# Mutating a minibinder against a DUF2262 domain protein

The starting design was a helical minibinder of 91 residues, and it could not be placed with any certainty on its target, a DUF2262 domain-containing protein from Planctomycetaceae. All structures and binding effects described here came from computational prediction, not from experiments.

Target sequence: MIDQDPTANLPLDEAFEKNGLQLRYPGFWQLEYTEEGETSSVTILTETTAFWMVSIVPGTATADEVLDAALESYQEEYDEFDVYERKMDKSNSWMTQELEVVCHDLITNVALNAIELEECSLFVLYQGEDADLDEKRSTFDVITGSLRVIPEEIGG

Starting binder sequence: MEEKSRREEIKEEIREALEDVEEVSESTGKKFKKYVEKSSEGSLLSLFRALGIFLQVILPVKIGGNEELEELVEKVKRLVELLKELLREER

Modelled complex:
């Protein structure tokens, strides 16, 4: 945290490539890849409560449908939450929605992000306690911006 | 006292629930086991990560209806409910 310049991008000095999914991330964070049936996901764990995750959502789900499903999951699992306005970034087509959830006096900030691609959608999650997520958010945005899906490698 | 006994009972159920998850998905089970074991030492960081990772399992089923993942979702959902209960007892 203190070792990082908040006004400069963190070096994304590591690359991950698997099954058509590509991204870059800071090498001192831990990356975990999970594949269950038709779902693939990558989790990047920081040294704080904050983490970043992407899931490949196969099929024709829209970004709205992806965010609706994610939001519904939070509402089913948590009794106290504040949901903020869903927005679409005009420059890159990511749809975003933020929420706050409370679990046993712990307040967790959540950023839901989804984008519709040709043969799949991507769901990206940022989660962490208020200060931790604020600290990591700019780097998480850069990681999200590095995401690429190579459809020809998935199947033609 | 009864609350301590209840806490130990919940921890035992969590151990069993973790084994049920791992039987269905070794990779998912190992992930949760790592984070839950650390949280039983009082590390809420690991518990937050476990709860957040739960969405990686549920979201594809809610959107795509993957039948093979439905059993995994059931086992993970039980684990999450036990984790929420444990958080309540530790606060």
């Amino acid at each position: 945290m203190i070792d990082q310049d908040p006004t400069a991008n963190l070096p994304l000095d590591e690359a991950f490539e698997k099954n058509g999914l590509q991204l870059r991330y800071p090498g001192f964070w831990q990356l975990e890849y999970t594949e269950e049936g038709e779902t693939s996901s990558v989790t990047i764990l920081t040294e704080t409560t904050a983490f970043w995750m992407v899931s490949i959502v196969p099929g024709t789900a829209t970004a709205d449908e992806v965010l609706d499903a994610a939001l519904e999951s939070y509402q089913e699992e948590y009794d106290e939450f504040d949901v903020y306005e869903r927005k679409m970034d005009k420059s890159n087509s990511w749809m975003t929605q933020e929420l706050e959830v409370v679990c046993h006096d712990l307040i967790t900030n959540v950023a839901l992000n989804a984008i519709e691609l040709e043969e799949c959608s991507l769901f990206v999650l940022y989660q962490g306690e208020d200060a931790d997520l604020d600290e990591k958010r700019s780097t998480f945005d850069v990681i999200t911006g590095s995401l690429r899906v190579i459809p020809e490698e998935i199947g033609g | 006292m009864e609350e301590k006994s209840r806490r130990e009972e919940i921890k035992e159920e969590i151990r069993e629930a973790l084994e049920d998850v791992e039987e269905v998905s070794e990779s998912t089970g190992k992930k949760f086991k790592k984070y839950v074991e650390k949280s039983s030492e009082g590390s809420l960081l690991s518990l937050f990560r476990a709860l957040g990772i739960f969405l990686q399992v549920i979201l594809p089923v809610k959107i795509g209806g993957n039948e093979e993942l439905e059993e995994l979702v059931e086992k993970v959902k039980r684990l999450v409910e036990l984790l929420k209960e444990l958080l309540r007892e530790e606060r």

Each mutant was built from, and compared with, the best design up to that point, called the parent. Mutated positions always belong to the binder.

## Helix 3 and the target surface

L to D at position 45: binding was predicted to improve over the parent. The binder now settled into a defined pose, with this helix 3 aspartate against target T49. A polar residue may suit that loop better than leucine, although there was no reliable earlier pose to compare. This mutant became the parent.

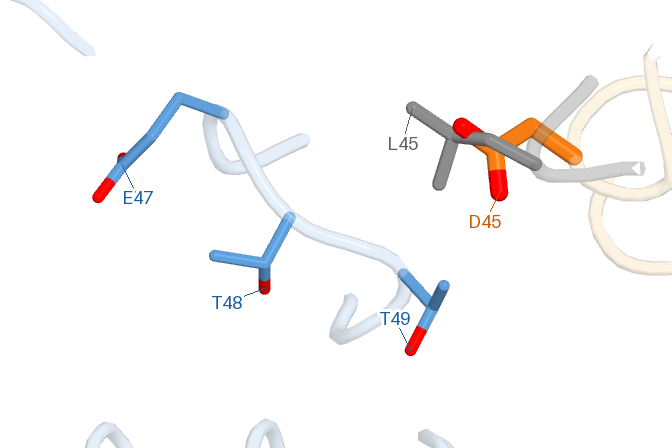
L to D at position 45 near target E47, T48 and T49, with the old side chain in gray, the new one in orange and target residues in blue. In every panel, a dashed line is a polar contact in that particular model; a bond that most other predictions lack is treated as absent in the text.

Predicted binding after Q to N at position 56 deteriorated sharply. The glutamine had hydrogen-bonded to target S41 and rested against target M53, whereas the asparagine mutant had no dependable pose. Asparagine keeps the polar amide on a shorter arm, perhaps leaving it buried and out of reach of a partner. Q56 stayed.

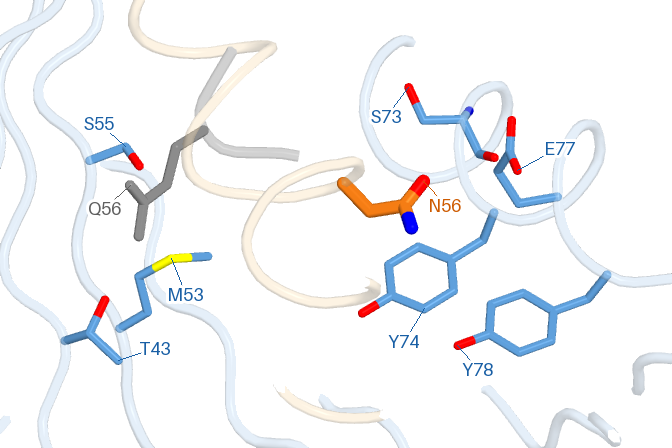
Q to N at position 56, with the mutant overlaid on the parent's pose near target T43, M53, S55 and Y74.

When I to R at position 63 was introduced, modelled binding weakened greatly. The isoleucine had sat among target V57, V66 and A69, and with arginine the binder could no longer be placed reliably. That nonpolar patch probably could not accommodate a long, charged side chain. The mutation was dropped.

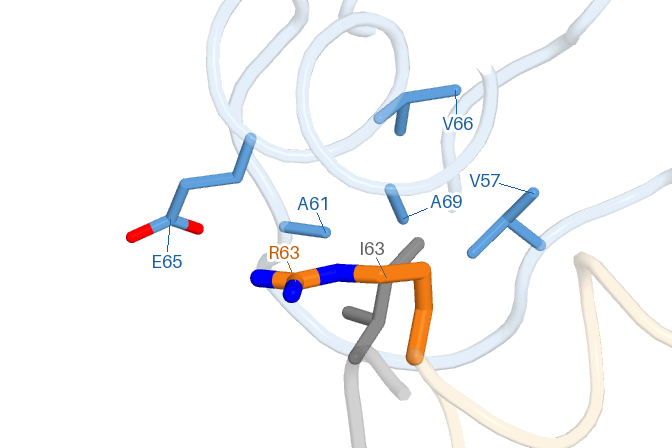
I to R at position 63, near target V57, V66 and A69.

## Helix 4 and the target loop around H104

The predicted change in binding for K to Y at position 84 was a decrease. The lysine had only grazed target E77 and H104, while the tyrosine lay against target C103, H104 and L106. However, the pose shifted. Binder K77 gained a salt bridge to target E77, but binder K62 lost one to target E72, and binder L59 left target A69. Better local packing apparently did not repay the rearrangement, and K84 was retained.

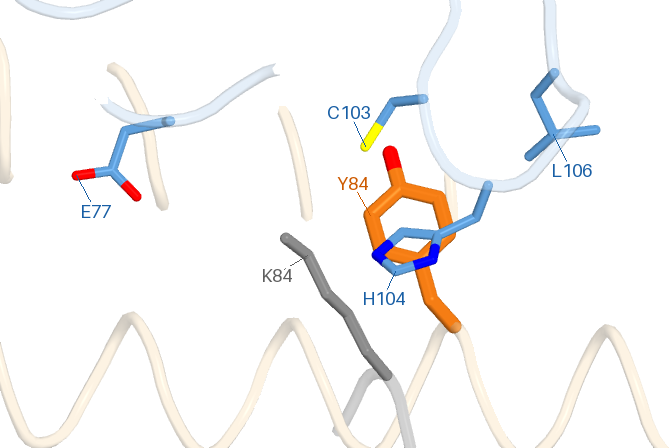
K to Y at position 84, near target E77, C103, H104 and L106.

## The face of the target's sheet

Q to A at position 56: computed binding improved over the parent. Alanine gave up the hydrogen bond to target S41 and nestled against target F51 and M53. Elsewhere, among other adjustments, binder F48 reached target I107 and binder R49 reached target T49. Read alongside the asparagine result, this suggests that a shorter side chain helped here only if it was also nonpolar. A56 was carried forward.

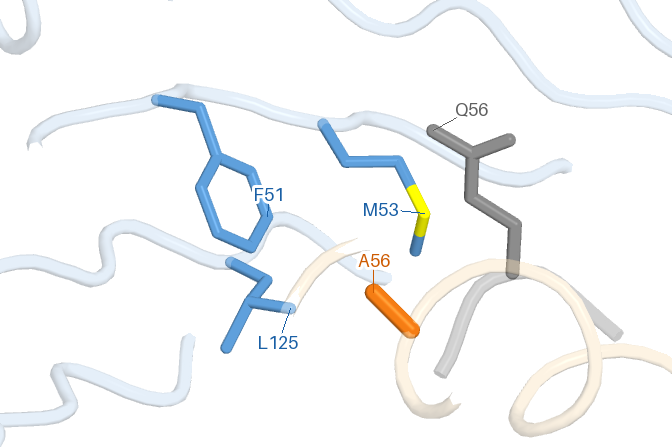
Q to A at position 56, with the parent overlaid on the new pose near target F51, M53 and L125.

Modelled binding after K to F at position 31 improved. This helix 2 lysine had hydrogen-bonded to the backbone of target Y33. Phenylalanine instead spread across target E32, T34, T43 and L45, and its flat ring plausibly covered the strands more effectively. Binder L51 also gained contact with target C103. The mutant became the new parent.

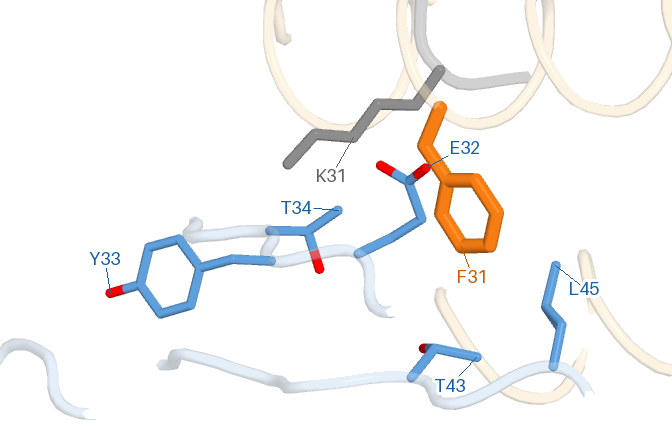
K to F at position 31, near target E32, Y33, T34, T43 and L45.

With G to T at position 52 in the binder, binding was expected to weaken severely. The glycine had lain just within reach of target F51, Y78 and Q127, and the threonine mutant found no convincing pose. Glycine's lack of a side chain may be what let helix 3 approach so closely, so sparse contacts need not mean spare room. G52 was kept.

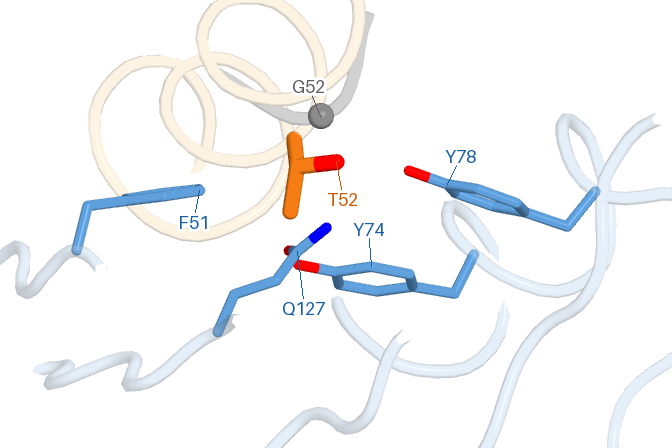
G to T at position 52, with the mutant overlaid on the parent's pose near target F51, Y74, Y78 and Q127.

## Along helix 3 and its neighbors

The computed change in binding for K to S at position 34, D to E at position 45 and L to Y at position 72, made together, was negligible. Serine lost the lysine's salt bridge to target E32. Glutamate touched target T49 but, like the aspartate, lay near the negative charge of target E129, and it approached target D132 too. Tyrosine met target E36, as leucine had. The individual effects may have been small or may have cancelled, and the parent stood.

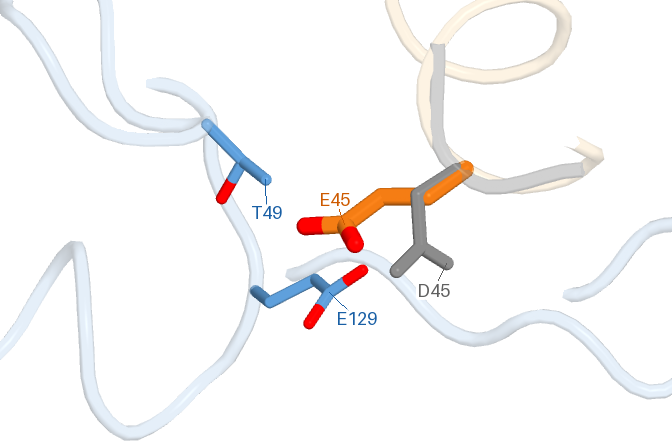
D to E at position 45, near target T49 and E129.

I to T at position 63: predicted binding fell far below the parent's. By now the isoleucine contacted target V57, V66, A69, A70 and F123, of which threonine kept only V57. As with arginine, the likely cause was a poor match to a hydrophobic pocket, this time from a smaller polar side chain. I63 remained.

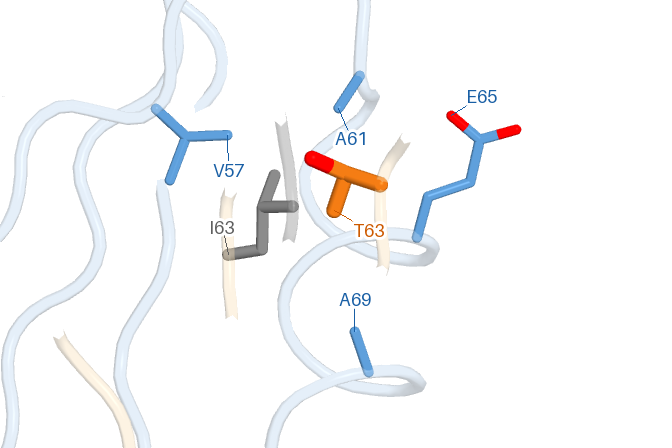
I to T at position 63, with the parent overlaid on the new pose near target V57, A61, E65 and A69.

Computed binding after F to P at position 48 deteriorated markedly. The ring had lain across target C103, L106, I107 and T108, while proline reached only L106. Proline also lacks the backbone NH used in helical hydrogen bonds, so strain in helix 3 may have compounded the lost packing. The mutant was discarded.

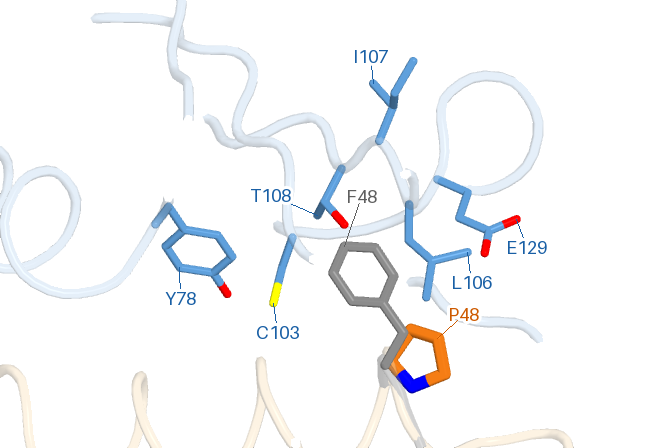
F to P at position 48, near target C103, L106, I107 and T108.

When G to A at position 52, R to V at position 88 and R to F at position 91 were introduced together, predicted binding weakened greatly. None of the new residues held a lasting contact with the target. Binder R88 had only brushed target H104, but binder R91 had hydrogen-bonded to that residue's backbone and formed a salt bridge with target D105. Crowding at position 52 would fit the threonine result, yet the lost arginine contacts could also be responsible. None of these mutations was kept.

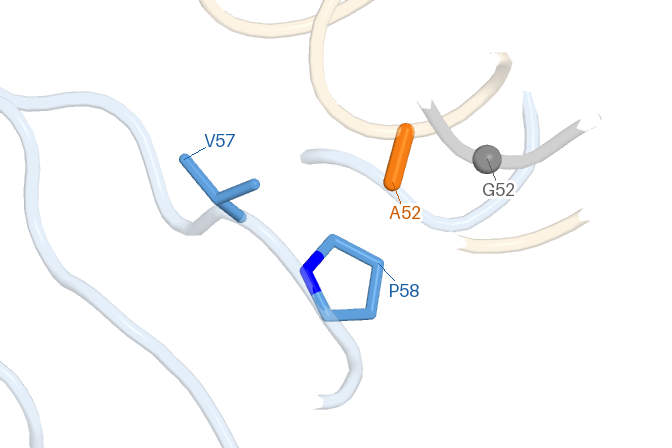
G to A at position 52, with the parent overlaid on the new pose and target V57 and P58 shown.

## The flanking helices and loops

The modelled change in binding for F to N at position 31 was a large decrease. Where phenylalanine had covered target E32, T34, T43 and L45, asparagine merely skimmed target E32, Y33 and T34. Since lysine had also fared worse than phenylalanine, this site seemed to reward a broad nonpolar surface. F31 stayed.

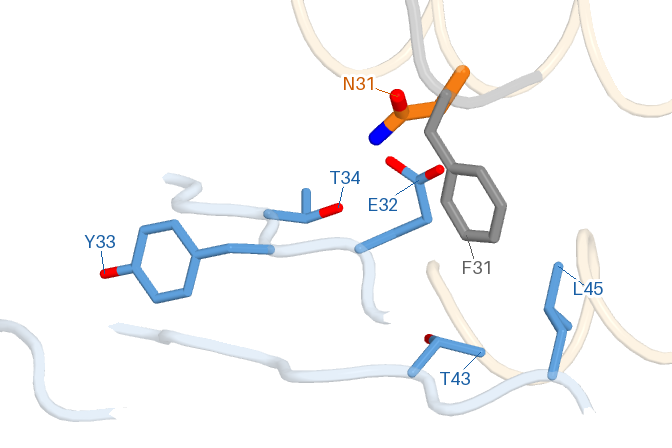
F to N at position 31, near target E32, Y33, T34, T43 and L45.

S to V at position 40, L to I at position 87 and R to K at position 88: binding was predicted to improve over the parent. Neither residue at position 40 engaged the target consistently, and both residues at position 87 leaned on target H104. The lysine met that histidine more fully than arginine had, and binder L44 gained contact with target L106. A snugger fit on this loop may have helped, but no single mutation can take the credit. All three were carried forward.

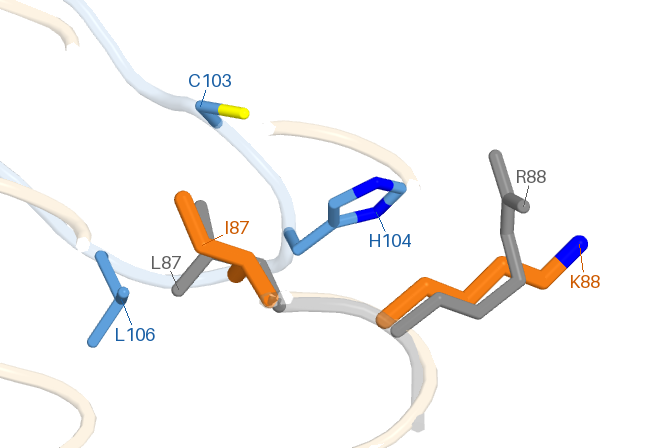
L to I at position 87 and R to K at position 88, near target C103, H104 and L106.

Predicted binding after L to K at position 69 deteriorated. Lysine kept the leucine's contact with target E36 and added a salt bridge to it. Meanwhile, binder S27 and R49 lost their hydrogen bonds to the backbone of target E35 and A50, respectively. Salt bridges at a surface compete with water, and this one may have been worth less than what was lost. L69 was retained.

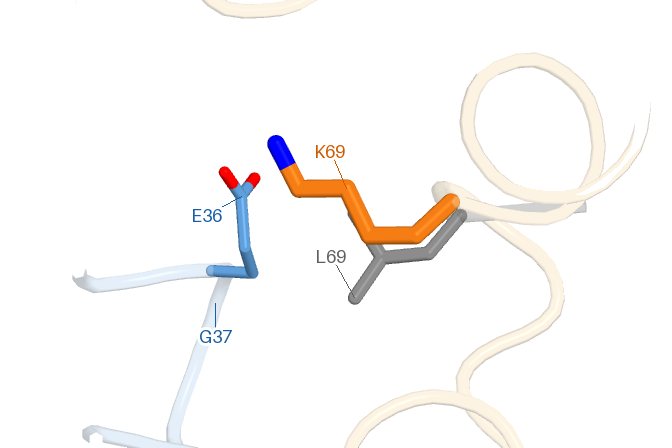
L to K at position 69, near target E36 and G37.

## Helix 3 against the target's strands and helix

With I to V at position 53 introduced, binding was expected to stay about the same. Isoleucine had touched target L45 and F51, and the shorter valine kept only F51. The missing contact seemed to matter little, and the parent was left unchanged.

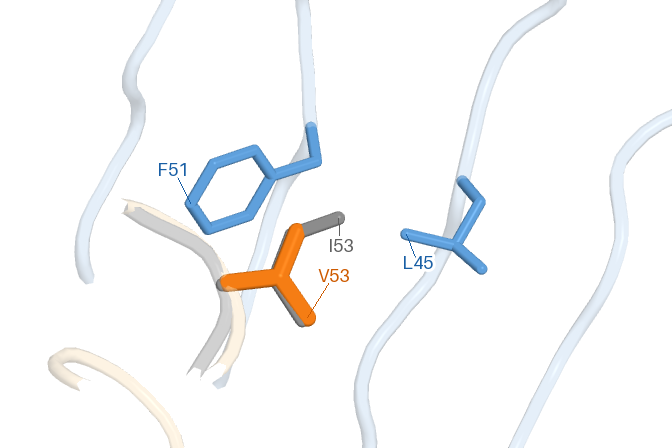
I to V at position 53, near target L45 and F51.

The predicted change in binding for L to V at position 59 was a steep decrease. Leucine had reached target A70, Y74 and F123, whereas valine fell short of Y74. Valine is also less favorable in a helix, which may have added to the cost. New hydrogen bonds from binder Y35 to target Q30 and E32 did not compensate, so L59 stayed.

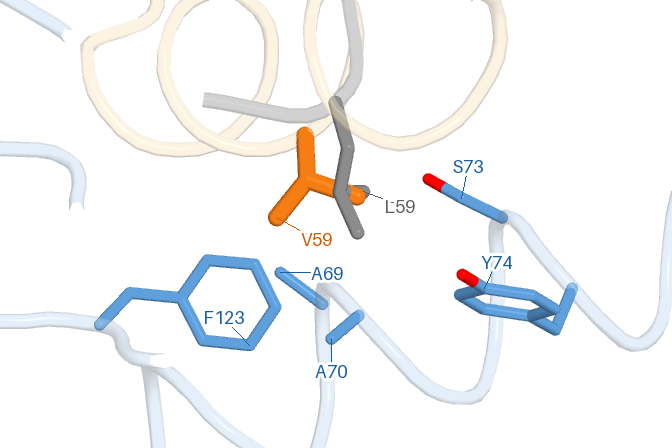
L to V at position 59, near target A70, Y74 and F123.

P to V at position 60: modelled binding deteriorated relative to the parent. Proline had rested on target M53 and S55, but valine kept only S55, and binder K62 lost its hydrogen bond to target S73. Although proline often disrupts helices, here its ring or its effect on the backbone may have suited the sheet. P60 was kept.

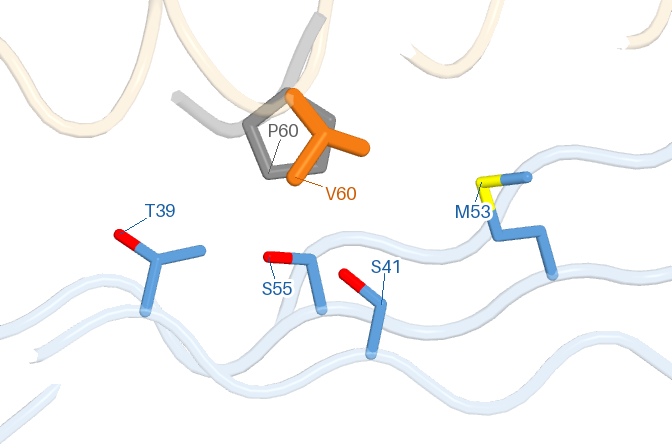
P to V at position 60, near target T39, S41, M53 and S55.

## The whole interface

The best design combined L to D at position 45, Q to A at position 56, K to F at position 31, S to V at position 40, L to I at position 87 and R to K at position 88. It was predicted to bind far better than the starting design, and its interface was modelled with confidence.

Final binder sequence: MEEKSRREEIKEEIREALEDVEEVSESTGKFFKKYVEKSVEGSLDSLFRALGIFLAVILPVKIGGNEELEELVEKVKRLVELLKELIKEER

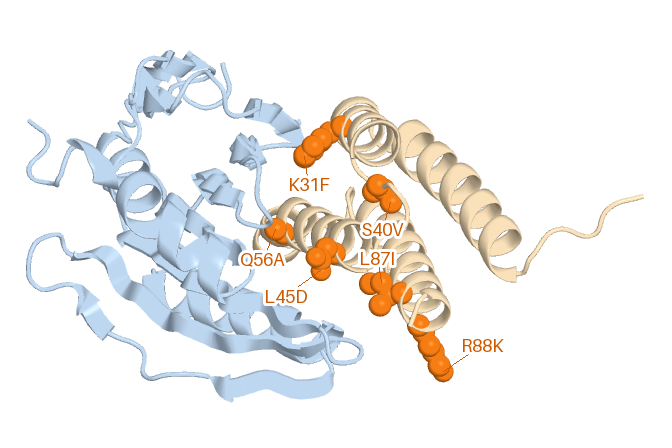
The final complex, with the target in pale blue, the binder in pale orange and side chains that differ from the start as orange spheres.

The predictions favor a binder whose helix 3 presents a largely nonpolar face with carefully matched sizes. Bulky hydrophobic side chains suit position 48, against target C103 and L106 to T108, and positions 59 and 63, against the target helix around A70. Between them, compact residues are preferred: glycine at 52, alanine at 56 and proline at 60. Position 53 accepts isoleucine or valine.

On the flanks, the predictions favor an aromatic ring at position 31 over the target's strands, and aspartate over leucine at 45, despite the nearby target E129. Binder K84, I87, K88 and R91 gather around target H104, with K84 and R91 also pairing with target E77 and D105, though the separate contributions of positions 87, 88 and 91 remain unresolved.

The changes to avoid, by these predictions, are polar or charged residues at 31 and 63, asparagine at 56, added bulk at 52, proline at 48, and valine at 59 or 60. Tyrosine at 84 and lysine at 69 are also disfavored, since their new local contacts came with losses elsewhere in the interface.